# Shaping a minibinder against a TF-B3 domain-containing protein

The target, a TF-B3 domain-containing protein from Corchorus capsularis (possibly just one domain of it): MNSLFRKQLSKTDVEKRLAIPTSSLQAFNLNGACSVGFEAEDMLSGRIWQFHCTTRTKGFYSKPVISKGWVQFVKFKQLRVGDRVAFYKLNQHEHEAQLVPYKIEVERKIELLGKLVWAKV

The starting design, a 63-residue minibinder with three helices: NLSAPARMTLLMLIIYRQDRELFREAFKEAQRANGVEDSDEELEADAEDFAQDLDEIIEELNQ

Predicted structure:
């Protein structure tokens, strides 16, 4: 299972769409299209979520985002600015054994016994 | 010989490392010149997202 990216959510990430690193875009197999749908399993619950990864052709910055499906996920998980999201992709051998090739994990920094720790949410 | 997008990214990286406020305005102007019709607010959010790509590049250069 390969880590694609990990980031802390910005205000725009919580409110509108998830911006992703351009270096991660190739893992979503757009194959020249501006948009691709994909499914990701929430690693905590096992629930399967439908997302779309999109880019644009105008401009020097392609604006790679996960847009369709994202705000519904944010609302369901009650995500906040500063929460941490990670996406993973199964390799070909792992994918043949699994229903979906992508995994999503979210974490929140909480105080526990006077210490800050990342808790899965 | 670099492509036009690669040259623009290099220019933006140079500006970003020196002046974040100038970077924000330069990014928006460059995207508008390339036909991007997003609102000013959207372009500012895009600049912050692109800055994450630039931070990744800077981190790699510092290793």
């Amino acid at each position: 299972m390969n880590s694609l990216f990990r980031k802390q959510l910005s205000k725009t990430d919580v409110e509108k769409r998830l911006a992703i690193p351009t270096s991660s875009l190739q893992a979503f197999n757009l194959n020249g299209a501006c948009s691709v749908g994909f499914e990701a399993e929430d690693m905590l619950s096992g629930r399967i979520w439908q997302f779309h990864c999109t880019t644009r052709t105008k401009g020097f910055y392609s604006k790679p985002v996960i847009s369709k499906g994202w705000v519904q996920f944010v609302k369901f998980k009650q995500l906040r600015v500063g929460d941490r999201v990670a996406f993973y992709k199964l390799n070909q051998h792992e994918h043949e054994a699994q229903l979906v090739p992508y995994k999503i994990e979210v974490e929140r920094k909480i105080e526990l016994l006077g210490k800050l720790v990342w808790a899965k949410v | 010989n670099l492509s036009a997008p690669a040259r623009m990214t290099l220019l933006m990286l140079i500006i970003y490392r020196q002046d974040r406020e100038l970077f924000r305005e330069a990014f928006k102007e460059a995207q508008r010149a390339n036909g991007v019709e997003d609102s000013d607010e959207e372009l500012e959010a895009d600049a912050e997202d692109f800055a994450q790509d630039l931070d990744e590049i800077i981190e790699e250069l510092n290793q």

The site centres on a target loop carrying Arg56, Lys58, Gly59, Phe60, Tyr61 and Lys63. The binder also reaches the target's loop residues Arg17 and Ala19 and its helical Thr22 and Ser23. Every structure and outcome here is a model's prediction, untested by experiment.

## 1. D38Y

Asp38, in a binder loop, forms salt bridges with target Arg56 and Lys63. What happens with tyrosine there?

Prediction: The mutant is expected to be a far weaker binder than the starting design. The model cannot place it reliably, so contacts offer no explanation, though the missing negative charge is a plausible cause.

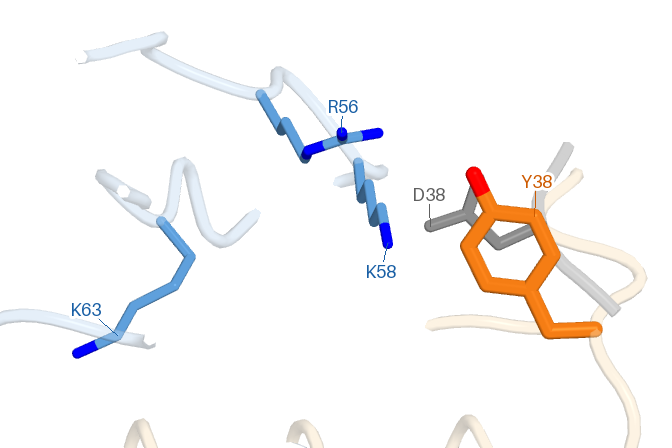
D38Y near target Arg56, Lys58 and Lys63, with the old side chain gray, the new one orange and target residues blue. Throughout, dashed lines are the polar contacts of just the one model drawn; the text follows the consensus of the predictions, so the two can differ.

## 2. D46Q

On binder helix 3, Asp46 also pairs with target Arg56 and Lys63, and rests against Tyr61. How does neutral glutamine compare?

Prediction: By the score, it is far inferior. Gln46 only grazes target Arg56 and Tyr61. An amide can hydrogen-bond but cannot form salt bridges, which probably matters here.

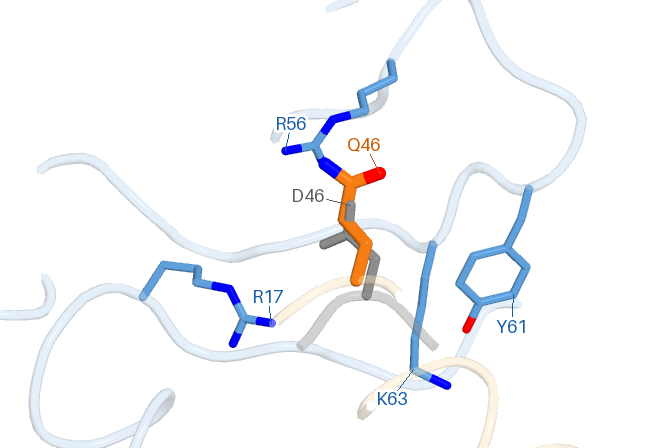
D46Q with target Arg17, Arg56, Tyr61 and Lys63.

## 3. D38I

Binder Asp38, the partner of target Arg56 and Lys63, now becomes branched, hydrophobic isoleucine. How does this mutant fare?

Prediction: It is expected to be a weaker binder, though the drop is smaller than with tyrosine. Ile38 hardly reaches target Arg56. Both results suggest this position needs its negative charge.

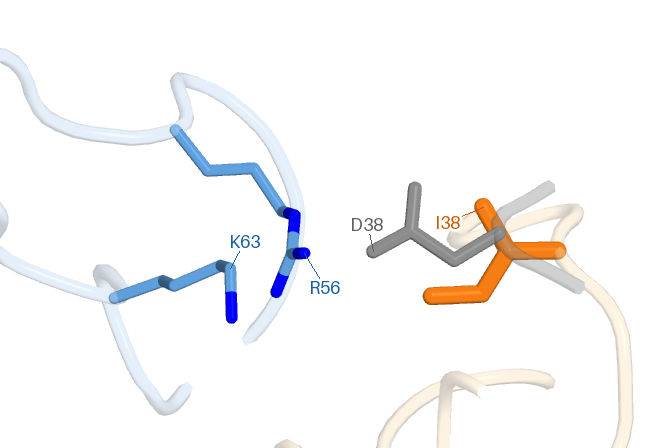
D38I with target Arg56 and Lys63.

## 4. A45D

Ala45, on binder helix 3, just brushes target Thr12. What does aspartate do here?

Prediction: The mutant is inferior by the score. Asp45 hydrogen-bonds to target Thr12 and touches Ser10, but binder Asp38 and Asp46 both loosen their hold on target Lys63. The new contacts may come at the expense of more valuable ones.

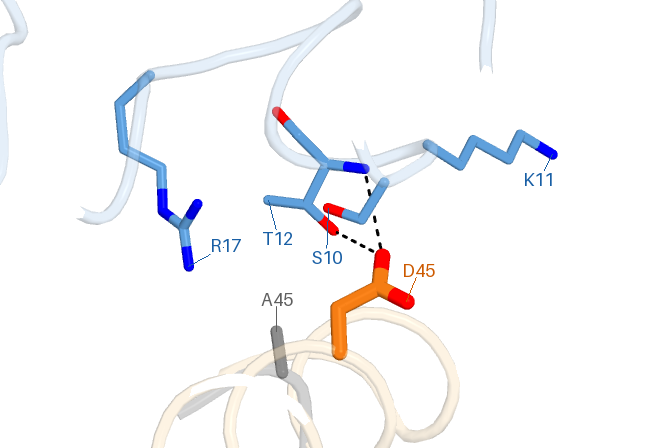
A45D with target Ser10, Lys11, Thr12 and Arg17.

## 5. V36K

Val36, in the binder loop, lies against target Arg56 and Lys58. What is the effect of lysine?

Prediction: A far weaker binder is expected. Lys36 still touches target Lys58, but brings a positive charge close to Arg56, so repulsion is the likely cause.

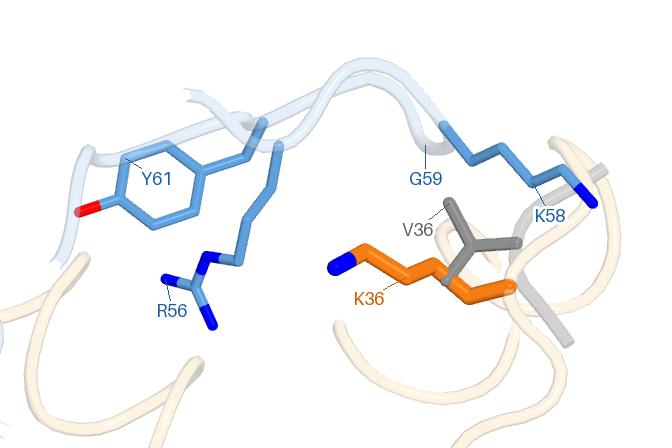
V36K with target Arg56, Lys58, Gly59 and Tyr61.

## 6. Q31F

From binder helix 2, Gln31 contacts target Gly59 and Phe60 and hydrogen-bonds to the backbone of Phe60 and Tyr61. How does phenylalanine compare?

Prediction: This mutant is far inferior by the score. Phe31 meets target Lys58, Phe60 and Tyr61 without hydrogen bonds, and binder Asp38 loses both salt bridges. The bulky ring may push the binder out of position.

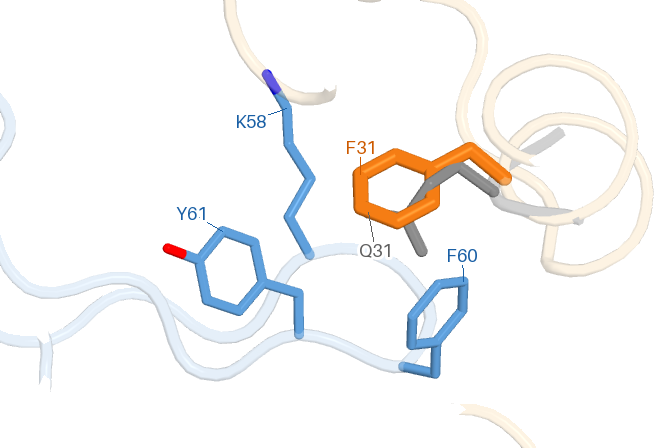
Q31F with target Lys58, Phe60 and Tyr61, the old binder overlaid on the new pose.

## 7. F27W and N34A

On binder helix 2, Phe27 sits against target Phe60 and Tyr61, and Asn34 against Gly59. What follows when the first grows and the second shrinks?

Prediction: The mutant is expected to be a much weaker binder. Both new residues keep those partners, but binder Asp38 trades target Arg56 and Lys63 for Lys58. The pose seems to shift, and either change could be responsible.

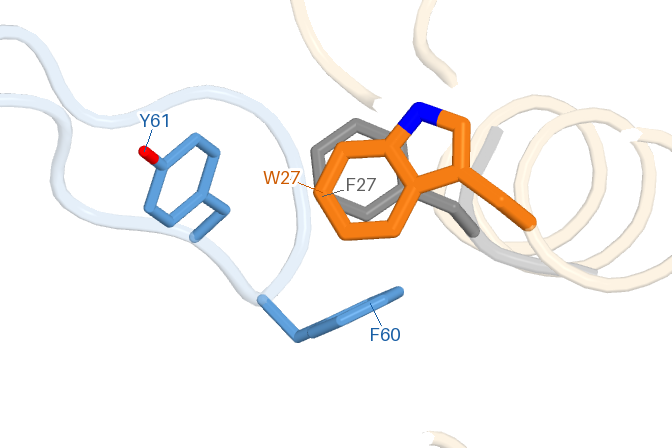
F27W with target Phe60 and Tyr61.

## 8. F23Q and N34Q

Phe23, on binder helix 2, has no lasting target contact, while Asn34 touches target Gly59. What if both become glutamine?

Prediction: The pair is far inferior by the score. Gln23 stays off the target and Gln34 still touches its Gly59, while binder Asp38 loses target Lys63. Losing Phe23 might disturb the binder's own packing, but the two effects cannot be separated.

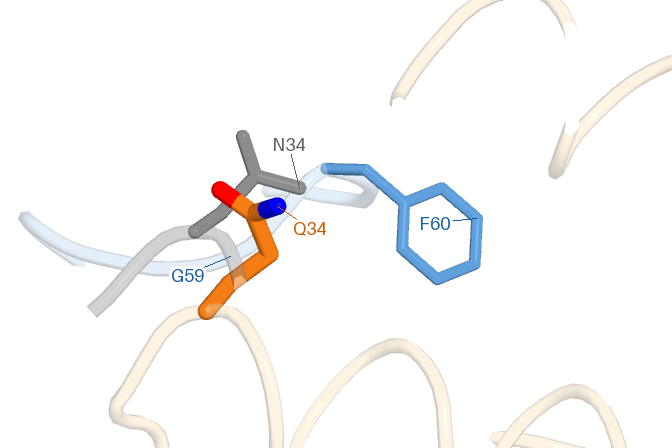
N34Q with target Gly59 and Phe60.

## 9. T9W

Thr9, on binder helix 1, makes only glancing contact with target Phe60. What does tryptophan do here?

Prediction: The mutant is expected to be a stronger binder and becomes the running best. Trp9 reaches target Thr22 and hydrogen-bonds to the Phe60 backbone. Its large ring probably fills unused space while its NH supplies the bond.

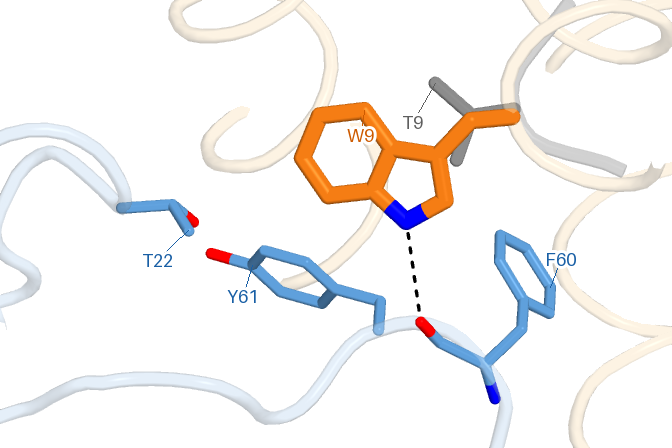
T9W with target Thr22, Phe60 and Tyr61.

## 10. N34E

With Trp9 carried forward, binder Asn34, which touches target Gly59, becomes glutamate. How does this compare with the running best?

Prediction: It is superior by the score, so Glu34 is kept too. It retains target Gly59, adds contact with Phe60 and hydrogen-bonds to that residue's backbone. Longer reach and a carboxylate, a strong acceptor, plausibly suit this positively charged loop.

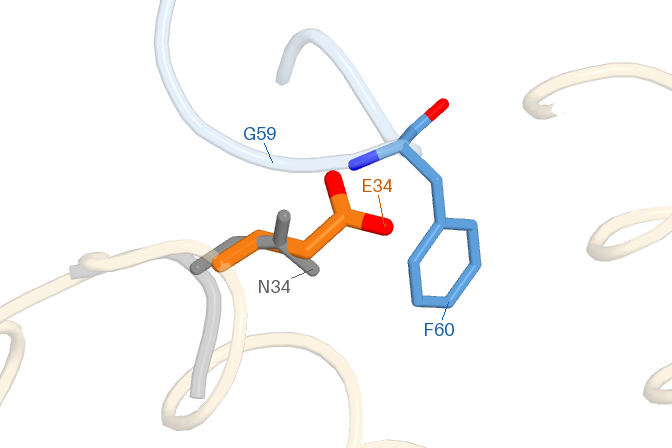
N34E with target Gly59 and Phe60.

## 11. D53T

Asp53, on binder helix 3, hydrogen-bonds to both the side chain and backbone of target Thr22. What happens with threonine?

Prediction: The model expects a far weaker binder than the running best. Thr53 merely skims target Tyr61, and binder Trp9 and Glu34 lose contacts too. Aspartate's hold on target Thr22 may steady the wider interface.

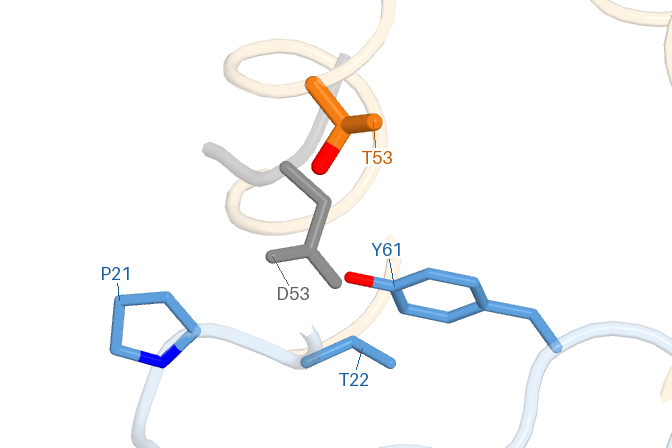
D53T with target Pro21, Thr22 and Tyr61.

## 12. E34F and D46N

Binder Glu34 contacts target Gly59 and Phe60, while Asp46 pairs with target Arg56 and Lys63. What comes of replacing both acids?

Prediction: By the score, the mutant is far inferior. Phe34 still lies against target Gly59 and Phe60 but lacks the hydrogen bond to Phe60, and Asn46 touches only Tyr61. The lost salt bridges echo D46Q, although either change may contribute.

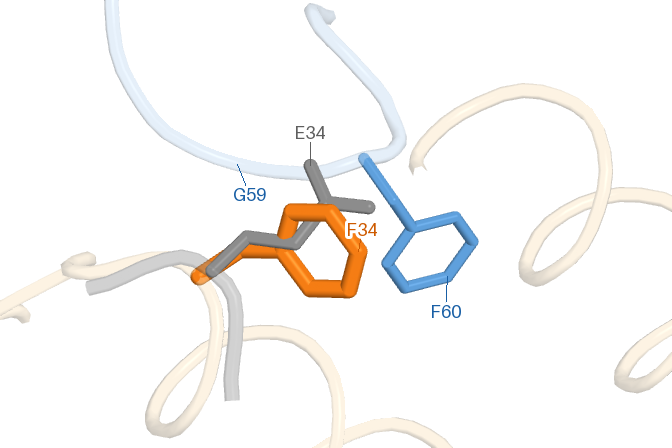
E34F with target Gly59 and Phe60.

## 13. F27W

Binder Phe27, against target Phe60 and Tyr61, becomes tryptophan, this time as the only change to the running best. What is the result?

Prediction: It is expected to be a weaker binder. Trp27 keeps both partners, but binder Gln31 loses its contacts with target Gly59 and Phe60. The larger ring probably crowds the interface.

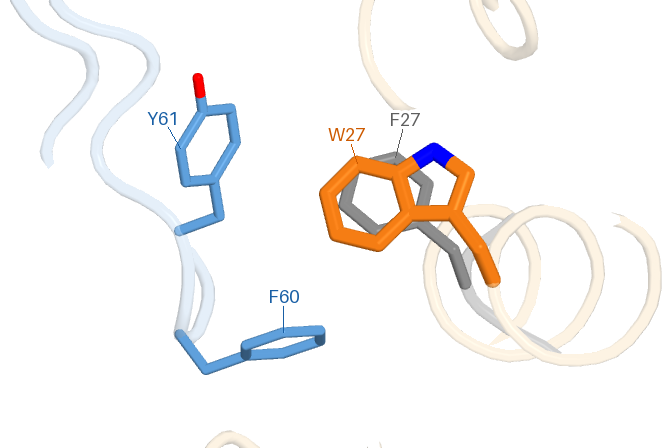
F27W with target Phe60 and Tyr61.

## 14. F27Y and E34K

Binder Phe27 touches target Phe60 and Tyr61, and Glu34 hydrogen-bonds to the target's Phe60 backbone. How do tyrosine and lysine fare together?

Prediction: They are far inferior by the score. Tyr27 keeps both aromatic partners, while Lys34 touches only target Gly59. Lysine cannot accept the hydrogen bond and brings positive charge to a basic loop, but tyrosine's hydroxyl could also play a part.

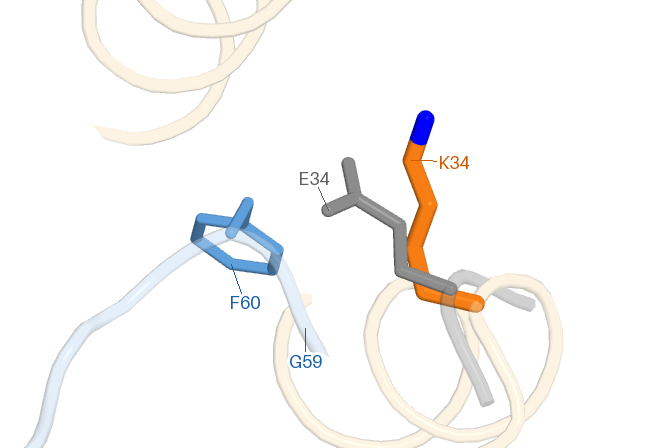
E34K with target Gly59 and Phe60.

## 15. Q31T and D38E

Binder Gln31 hydrogen-bonds to the backbone of target Phe60 and Tyr61, and Asp38 bridges to target Arg56 and Lys63. What do a shorter residue at 31 and a longer one at 38 bring?

Prediction: A stronger binder is expected, and both changes join the running best. Glu38 keeps both salt bridges, Thr31 only brushes target Arg56 and Phe60, and binder Trp9 now also rests against Phe60. Neither change can take sole credit, but Gln31's hydrogen bonds appear dispensable in this setting.

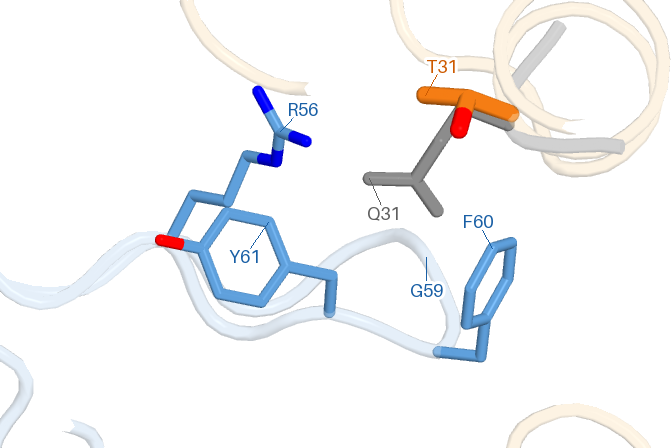
Q31T with target Arg56, Gly59, Phe60 and Tyr61.

## 16. M8F and D53Q

Met8, on binder helix 1, touches target Phe60, and Asp53 hydrogen-bonds to target Thr22. How do phenylalanine and glutamine compare?

Prediction: The mutant is far inferior to the running best by the score. Phe8 still meets target Phe60, and Gln53 keeps the Thr22 bonds and adds Pro21, yet binder Trp9 and Met12 both lose Phe60. Phe8 may displace its neighbours, or position 53 may need its charge.

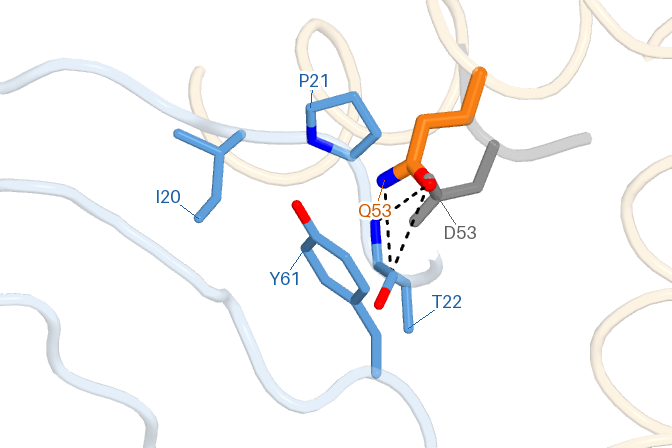
D53Q with target Ile20, Pro21, Thr22 and Tyr61.

## What this target wants

The best design is mutant 15, carrying T9W, Q31T, N34E and D38E: NLSAPARMWLLMLIIYRQDRELFREAFKEATRAEGVEESDEELEADAEDFAQDLDEIIEELNQ

It is expected to be a far stronger binder than the start, and its interface is modelled with confidence.

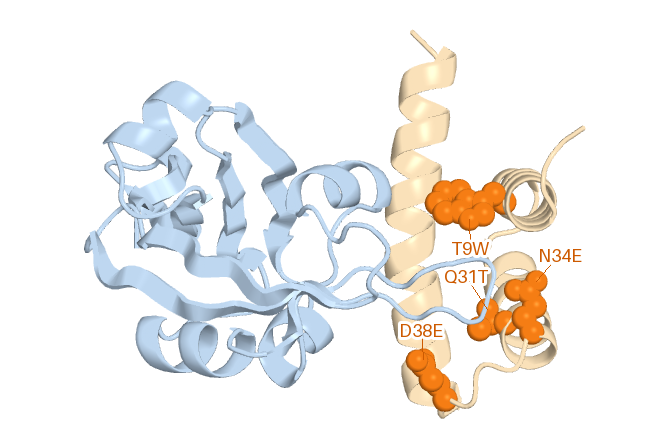
The final complex, with the target pale blue, the binder pale orange and side chains that differ from the start as orange spheres.

The predictions favor surrounding target Phe60 with the binder's hydrophobic Met8, Trp9, Met12, Phe27, Ala30 and Phe50, with Phe27 and Phe50 also covering target Tyr61. Binder Trp9 and Glu34 add hydrogen bonds to the Phe60 backbone.

Around this core, they favor acids: binder Glu38 and Asp46 for target Arg56 and Lys63, and binder Asp53 for target Thr22. Binder Asp49 pairs with target Arg17 and Glu56 with target Ser23, though neither is varied here.

On the binder, the predictions argue against neutralizing positions 38, 46 or 53, placing lysine beside the basic loop at 36 (and possibly 34), enlarging Phe27, or putting a bulky ring at 31. Extra contacts are not enough in themselves, as Asp45 shows, and the favored designs all preserve the salt bridges to target Arg56 and Lys63.